Biochemist: The target is 3-deoxy-D-manno-octulosonic acid kinase from a Gammaproteobacteria bacterium: MTSQVTKINQSIILYDDRLMNDIDENIFETDFWKNNQNTQAQSKGRGTVYFVKIQDQACVLRHYNRGGLVASLVKDQYLWRGENNTRSFKEWYLLQYMLRKQLPVPVPVAARYVRNGIFYRADIITREIHDIQSLSEKLLGNSMTEKLWENIGDCIAKFHHQGVFHMDLNVENIQIHQNNQIFLLDFDKGSVTDPLKRLSDANLMRLKRSIAKVTQLNELAFPISGWDKCIAKYEGKV

The starting binder is: SRRERIRAYRDRVLALVRETGDPELEALAEFLITIFDAAEGGAPWTADDQDFLDEVLEVARELLAAR

Modelled complex:
């Protein structure tokens, strides 16, 4: 076990003590990064992701935000159910579990929560994965290959075989490295269950809808042959 | 119907919250009513909305079980 938990002011921080020392809550503050170096920001779904450098490590800082109707009043606040049930600590531990199973996910560096009454806010920092493009970018650039489709199917099957389900699998969360390796991102609300009983077409159907949406919006045909190759590879591994 | 399912779910959630007697959880009652009113009016109910309500229900159940 390489994790440490510490309190700094109102922040409770879980971190990997092999990757970080001299913890400072300022690593979670976007204003700190804006004042000290060029920070790149990228809008991703319901929030902004910040690319930061911590102790010479390229990292991604992410604040947990809600979507839906509830976001209008509780934009980034979550109900307290104990430290290990916080979104950020759960995702941090899930990422560690997946890495121990050799699944292709980002390395967790640190996670934070700040509790206020029955609510808390949360953040996570992971190491940046370089030289990747989303499945969305590949589709729009017409650069998908049969092999990449098969690699995606193989990758998703490996997660499901280990009982890991991504609760929001979509064209943005599937990342393709220039060496053709597939990574999955954003395991907020991910879970581990009994692999055979919990295999769910819901992940695959959500991905299919995501592909259909991005291709339809951009006047591209649905990639029937590629999707069939992906599914054939997935089913051969399950 | 969709409206009937939303009302039944709303009534169950609000009843459970009020049964807890917890002032902080009960303070959410007006916010919850607002959210359910929007859903009855046709606003989309997403997984994010369901996740929030599941959080409320779990907290309420934990409080009731502790007595």
């Amino acid at each position: 076990m390489t994790s440490q938990v510490t309190k700094i002011n109102q922040s409770i921080i879980l971190y990997d003590d092999r990757l970080m020392n001299d913890i400072d809550e300022n690593i979670f503050e976007t204003d700190f990064w804006k004042n000290n170096q060029n920070t790149q920001a990228q809008s991703k779904g319901r929030g902004t992701v910040y690319f930061v450098k911590i102790q010479d490590q390229a990292c991604v800082l992410r604040h947990y935000n809600r979507g839906g109707l509830v976001a209008s009043l509780v934009k980034d606040q979550y109900l307290w159910r104990g430290e290990n049930n916080t979104r950020s600590f759960k995702e941090w531990y899930l990422l560690q579990y997946m890495l121990r199973k050799q699944l292709p996910v980002p390395v967790p560096v640190a996670a934070r929560y700040v509790r206020n009454g029955i609510f808390y806010r949360a953040d996570i920092i992971t190491r940046e994965i370089h030289d990747i493009q989303s499945l969305s970018e590949k589709l729009l650039g017409n650069s998908m290959t049969e092999k990449l489709w098969e690699n995606i199917g193989d990758c998703i099957a490996k997660f499901h075989h280990q009982g890991v389900f991504h609760m929001d699998l979509n064209v943005e969360n599937i990342q393709i490295h220039q060496n053709n390796q597939i990574f999955l991102l954003d395991f907020d609300k991910g879970s581990v269950t009994d692999p055979l009983k919990r295999l769910s077409d819901a992940n695959l159907m959500r991905l299919k809808r995501s592909i259909a949406k991005v291709t339809q919006l951009n006047e591209l045909a649905f990639p029937i042959s590629g999707w069939d190759k992906c599914i054939a590879k997935y089913e051969g591994k399950v | 119907s969709r409206r009937e399912r939303i009302r039944a779910y709303r009534d169950r959630v609000l009843a459970l919250v009020r049964e807890t007697g917890d002032p902080e959880l009960e303070a959410l009652a007006e916010f919850l009513i607002t959210i359910f009113d929007a859903a009855e009016g046709g606003a989309p109910w997403t997984a994010d909305d369901q996740d929030f309500l599941d959080e409320v229900l779990e907290v309420a159940r934990e409080l009731l079980a502790a007595r």

Structural biologist: All structures and binding effects here are computed and would need confirming by experiment.

Biochemist: Tell me whether the binder swaps D49->E and E62->M leave binding better or worse.

Structural biologist: Better, by prediction. On the binder's third helix, D49 hydrogen-bonds to the backbone of target L69 and V70, which the longer glutamate only grazes. M62 trades a salt bridge with target R81 for packing against it. These mostly lost contacts don't explain the gain, and neither swap can be credited alone. Both enter the current lead.

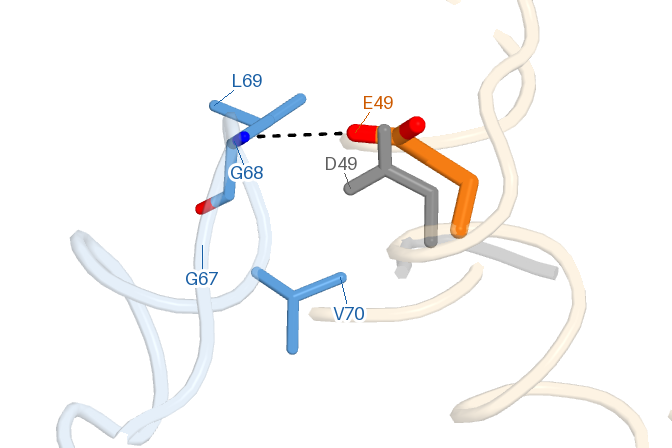
D49->E near target G67 through V70, with the old side chain gray, the new one orange and target residues blue. Each close-up shows one of several predicted models, with close polar atoms joined by dashes; the text goes by what most predictions agree on, which may be fewer bonds.

Biochemist: What is the expected outcome of D51->E with E55->N?

Structural biologist: Probably greatly diminished binding. In the current lead, D51 pairs with target K189, while E55 forms a salt bridge with target R66, rests against L79 and hydrogen-bonds to its backbone. This candidate has no reliable docked position. Shorter, uncharged asparagine may fail at E55's jobs, though either swap could be responsible.

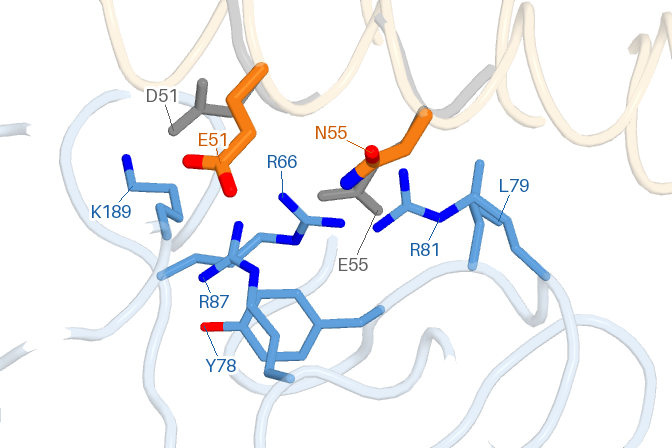
E55->N and D51->E overlaid on the earlier pose, near target R66, L79 and K189.

Biochemist: Is E24->L an upgrade?

Structural biologist: No, a predicted downgrade. On the binder's second helix, glutamate and leucine both lie against target I118. A hydrophobic partner for isoleucine sounds attractive, but the contact is unchanged and offers no explanation for the loss.

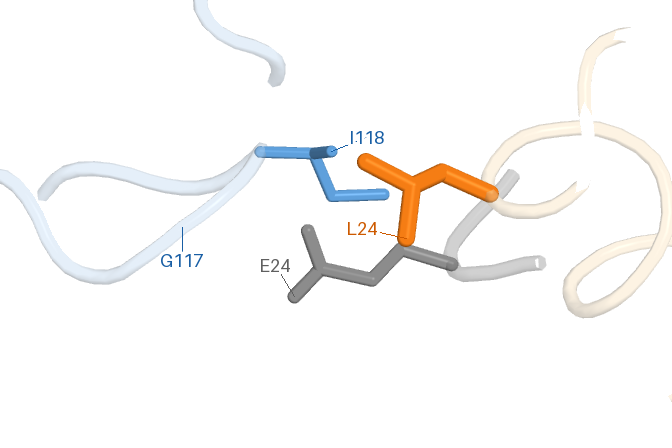
E24->L beside target G117 and I118.

Biochemist: Does F52->Y reduce binding?

Structural biologist: Yes, it is predicted to fall sharply. Binder F52 nestles against target V70, V74 and R66, but with tyrosine the model finds no convincing placement. The added hydroxyl may crowd this largely greasy patch or be buried without a hydrogen-bond partner.

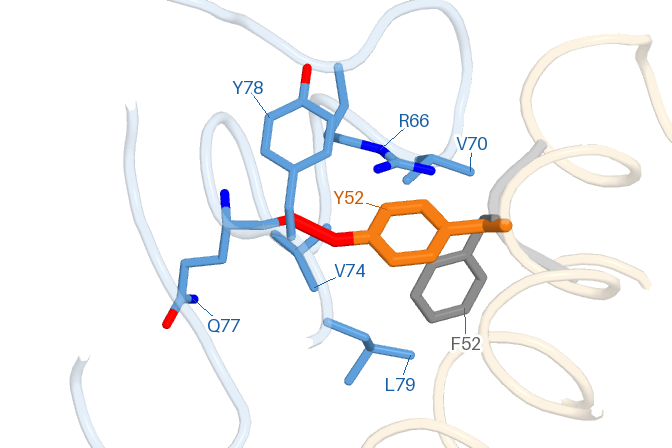
F52->Y among target R66, V70, V74 and L79.

Biochemist: Quick question: does L28->S make it bind better?

Structural biologist: No, modelled binding is far worse. From the second helix, L28 presses against target L79 and F119. Small, polar serine hardly reaches them or I118, presumably leaving a hydrophobic surface poorly covered.

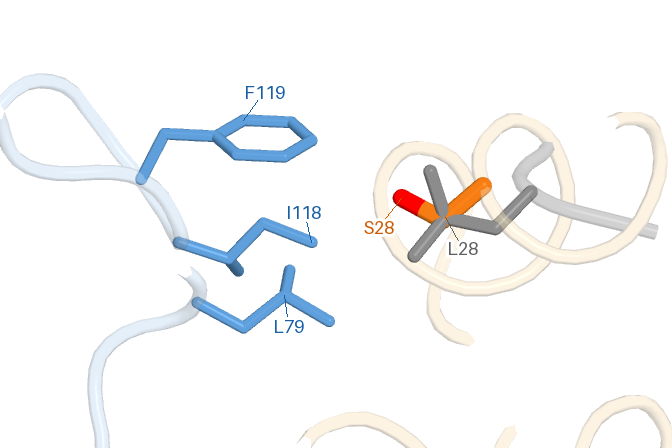
L28->S facing target L79, I118 and F119.

Biochemist: Is binding preserved, improved or reduced after E24->L with E58->W?

Structural biologist: Reduced, in the prediction. L24 again meets target I118. W58 keeps contact with target R81 but gives up glutamate's salt bridge, while binder D48 and D51 gain bridges to target K189 and R87. Since E24->L already loses ground alone, tryptophan brings no rescue but isn't clearly to blame.

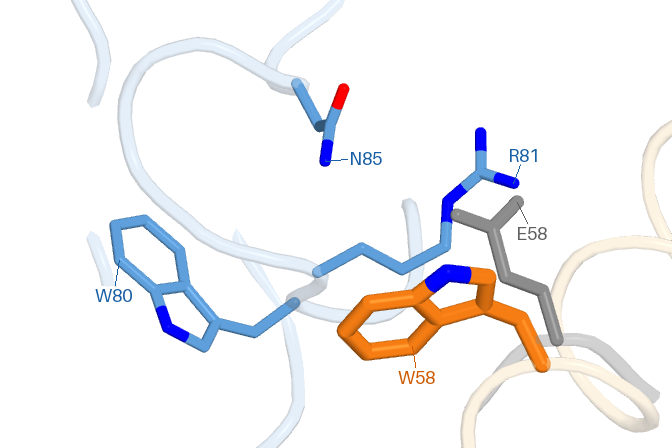
E58->W near target W80, R81 and N85.

Biochemist: Tell me how E24->M compares with the current lead.

Structural biologist: Much worse, as computed. Methionine keeps the contact with target I118 and adds F119, and binder F31 picks up target L69. The contacts don't explain the drop, but two hydrophobic replacements now fare poorly, suggesting this position prefers glutamate's polar end.

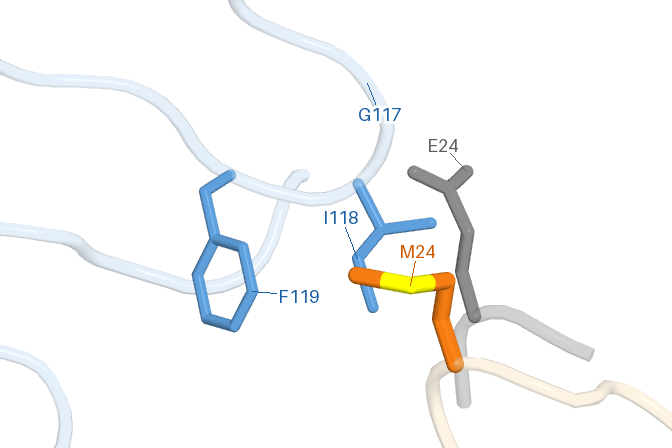
E24->M alongside target G117, I118 and F119.

Biochemist: What should I expect from E55->Q with M62->E?

Structural biologist: Probably much weaker binding, and the model settles on no dependable arrangement. M62->E restores the starting residue, which pairs with target R81 in that design, so suspicion falls on Q55. Glutamine matches glutamate's length but lacks the charge for a salt bridge with target R66. That remains an inference from a double swap.

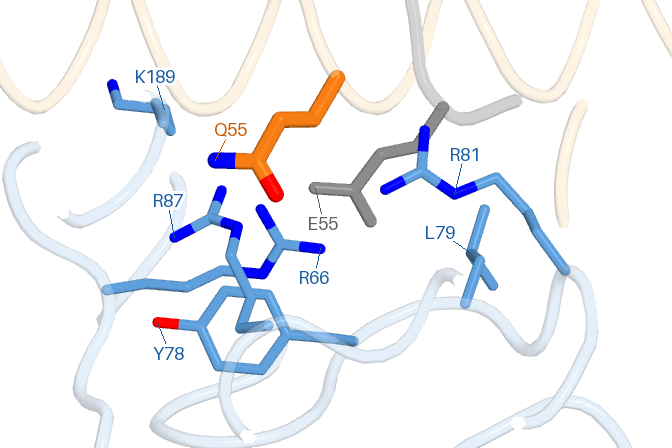
E55->Q overlaid on the earlier pose, near target R66, L79 and R87.

Biochemist: Would L28->I with D48->H be an upgrade?

Structural biologist: No, the prediction is a downgrade. I28 keeps target F119 but exchanges L79 for I118. H48 still lies along target R46, G67 and G68, yet loses aspartate's salt bridge to R46 and hydrogen bond to the G68 backbone. Either the altered hydrophobic fit or the missing charge could matter.

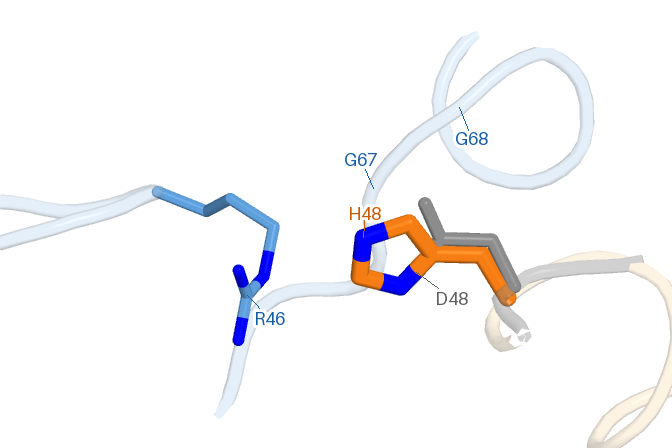
D48->H against target R46, G67 and G68.

Biochemist: Does E55->A with E58->D reduce binding?

Structural biologist: Yes, the computed loss is large. A55 touches target L79 and R81 but can make neither the R66 salt bridge nor the hydrogen bond to L79. D58 still pairs with target R81, without glutamate's packing. Binder D48 and D51 also lose their bridges to target R46 and K189. A disrupted charge network plausibly outweighs the few contacts gained elsewhere.

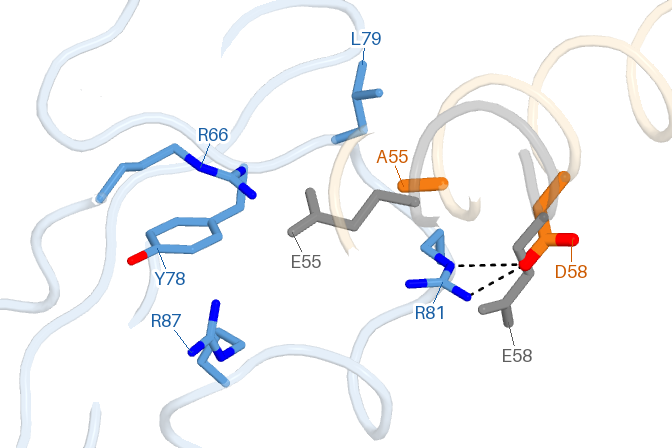
E55->A and E58->D near target R66, L79 and R81.

Biochemist: Does E55->W make it bind the target better?

Structural biologist: No, it is expected to bind far worse, and no trustworthy complex emerges. This candidate isolates position 55. Bulky, neutral tryptophan cannot reproduce glutamate's charge pairing with target R66 or accept the hydrogen bond from the L79 backbone, and it may not fit.

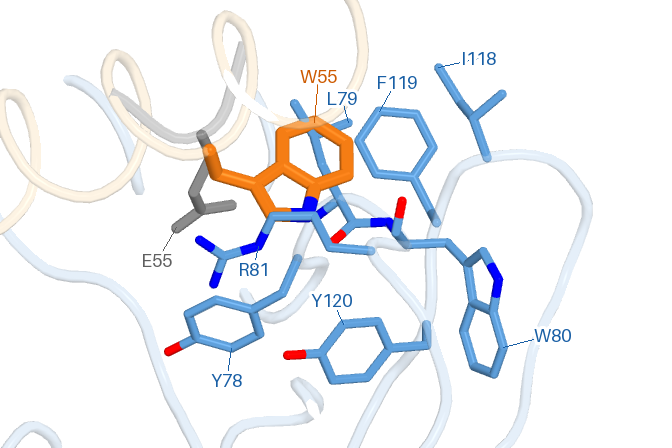
E55->W overlaid on the earlier pose, near target Y78, L79, W80 and R81.

Biochemist: With T34->L and E49->F, is binding preserved, improved or reduced?

Structural biologist: Predicted to be reduced. Binder T34 brushes target L69 and L73, whereas leucine makes no lasting contact. F49 sits more firmly on target V70 than glutamate does. The added hydrophobic bulk seems to buy little, but the contacts don't reveal which swap costs.

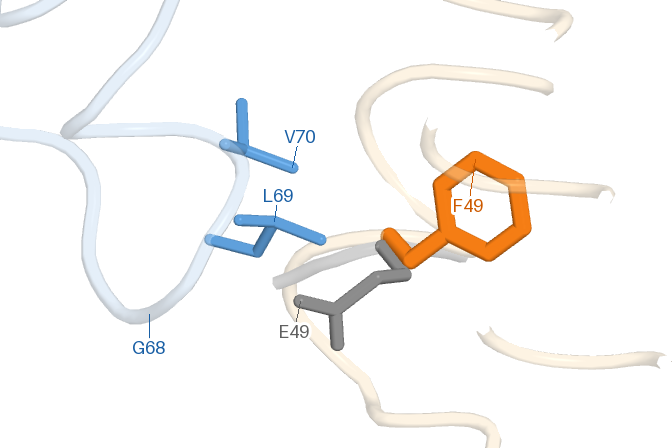
E49->F beside target G68, L69 and V70.

Biochemist: Tell me whether F31->K leaves binding better or worse.

Structural biologist: Better, according to the model. On the second helix, F31 leans on target L73 and V74. Lysine keeps the L73 contact and hydrogen-bonds to that residue's backbone, so it probably helps by combining a greasy stem with a polar tip. Binder E24 also gains contact with target G117 and a hydrogen bond to the I118 backbone, and D51 pairs with target R87. K31 joins the current lead.

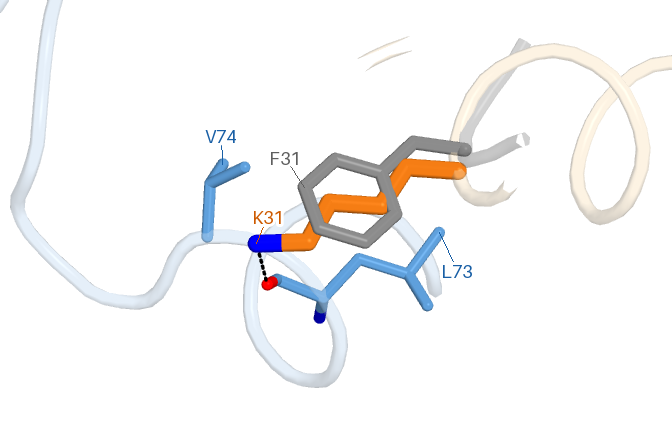
F31->K next to target L73 and V74.

Biochemist: What is the expected outcome of M62->V?

Structural biologist: Probably unchanged binding. Methionine rests on target R81, while the shorter valine has no steady target partner, so that contact appears dispensable. The current lead keeps M62.

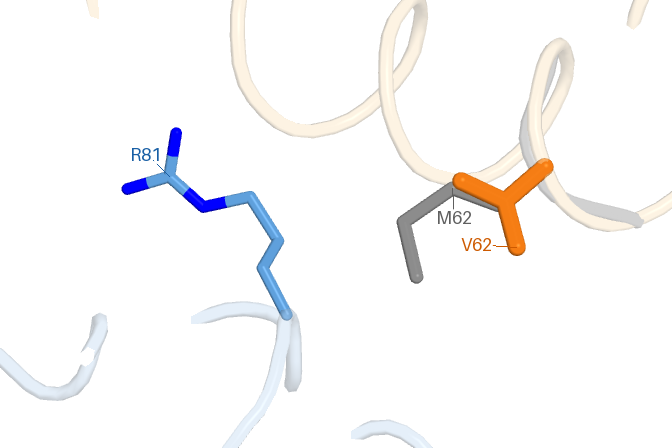
M62->V near target R81.

Biochemist: Is D48->Y with E55->Y an upgrade?

Structural biologist: No, a steep predicted downgrade, with the binder's placement left uncertain. The tyrosines remove the charges that pair D48 with target R46, and E55 with target R66 and R87. Their shares can't be separated, but the result fits every other candidate lacking E55.

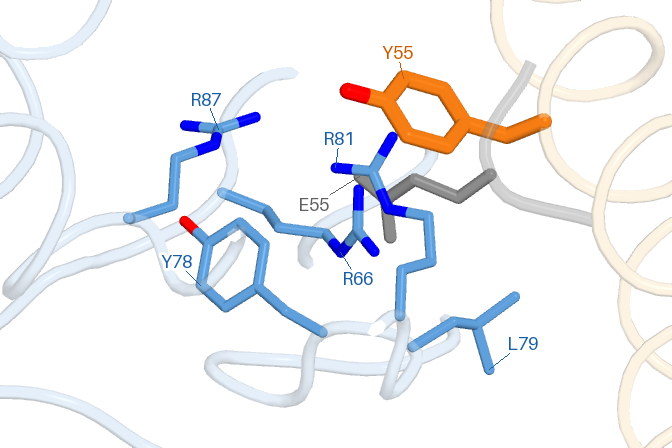
E55->Y overlaid on the earlier pose, near target R66, L79 and R87.

Biochemist: Does L25->F reduce binding?

Structural biologist: No, predicted binding holds. Binder L25 only skims target I118, and phenylalanine skims both I118 and L79. Binder L28 and K31 add contacts with target I118 and V74, to no evident benefit. Position 25 seems peripheral, and leucine stays.

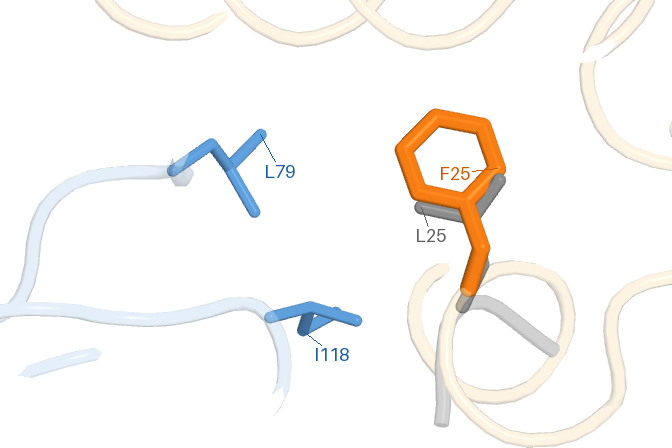
L25->F near target L79 and I118.

Biochemist: Which design comes out best overall?

Structural biologist: The one carrying F31->K, D49->E and E62->M, which has a confidently modelled interface and is predicted to bind better than the start: SRRERIRAYRDRVLALVRETGDPELEALAEKLITIFDAAEGGAPWTADEQDFLDEVLEVARMLLAAR

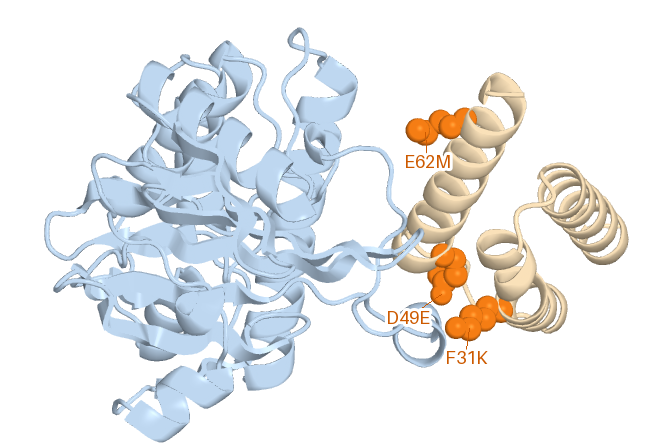
The final complex, with the target pale blue, the binder pale orange and the side chains changed by F31->K, D49->E and E62->M as orange spheres.

Biochemist: What does this target want from a binder?

Structural biologist: The predictions favor a hydrophobic center flanked by acidic side chains. Binder F52 covers target V70 and V74, and L28 covers target L79 and F119. Binder E55 links target R66, R87 and the L79 backbone, and every candidate replacing it fares far worse. Binder D48, D51 and E58 meet target R46, K189 and R81, although their individual importance is less certain.

Along the second helix, the models favor side chains that both pack and hydrogen-bond to exposed backbone: K31 at target L73, and E24 at target I118. Binder positions 25 and 62 tolerate the hydrophobic alternatives tried. The predictions argue against removing the charge at 55, adding a hydroxyl at 52, putting a small polar residue at 28, or making 24 hydrophobic just to gain contact.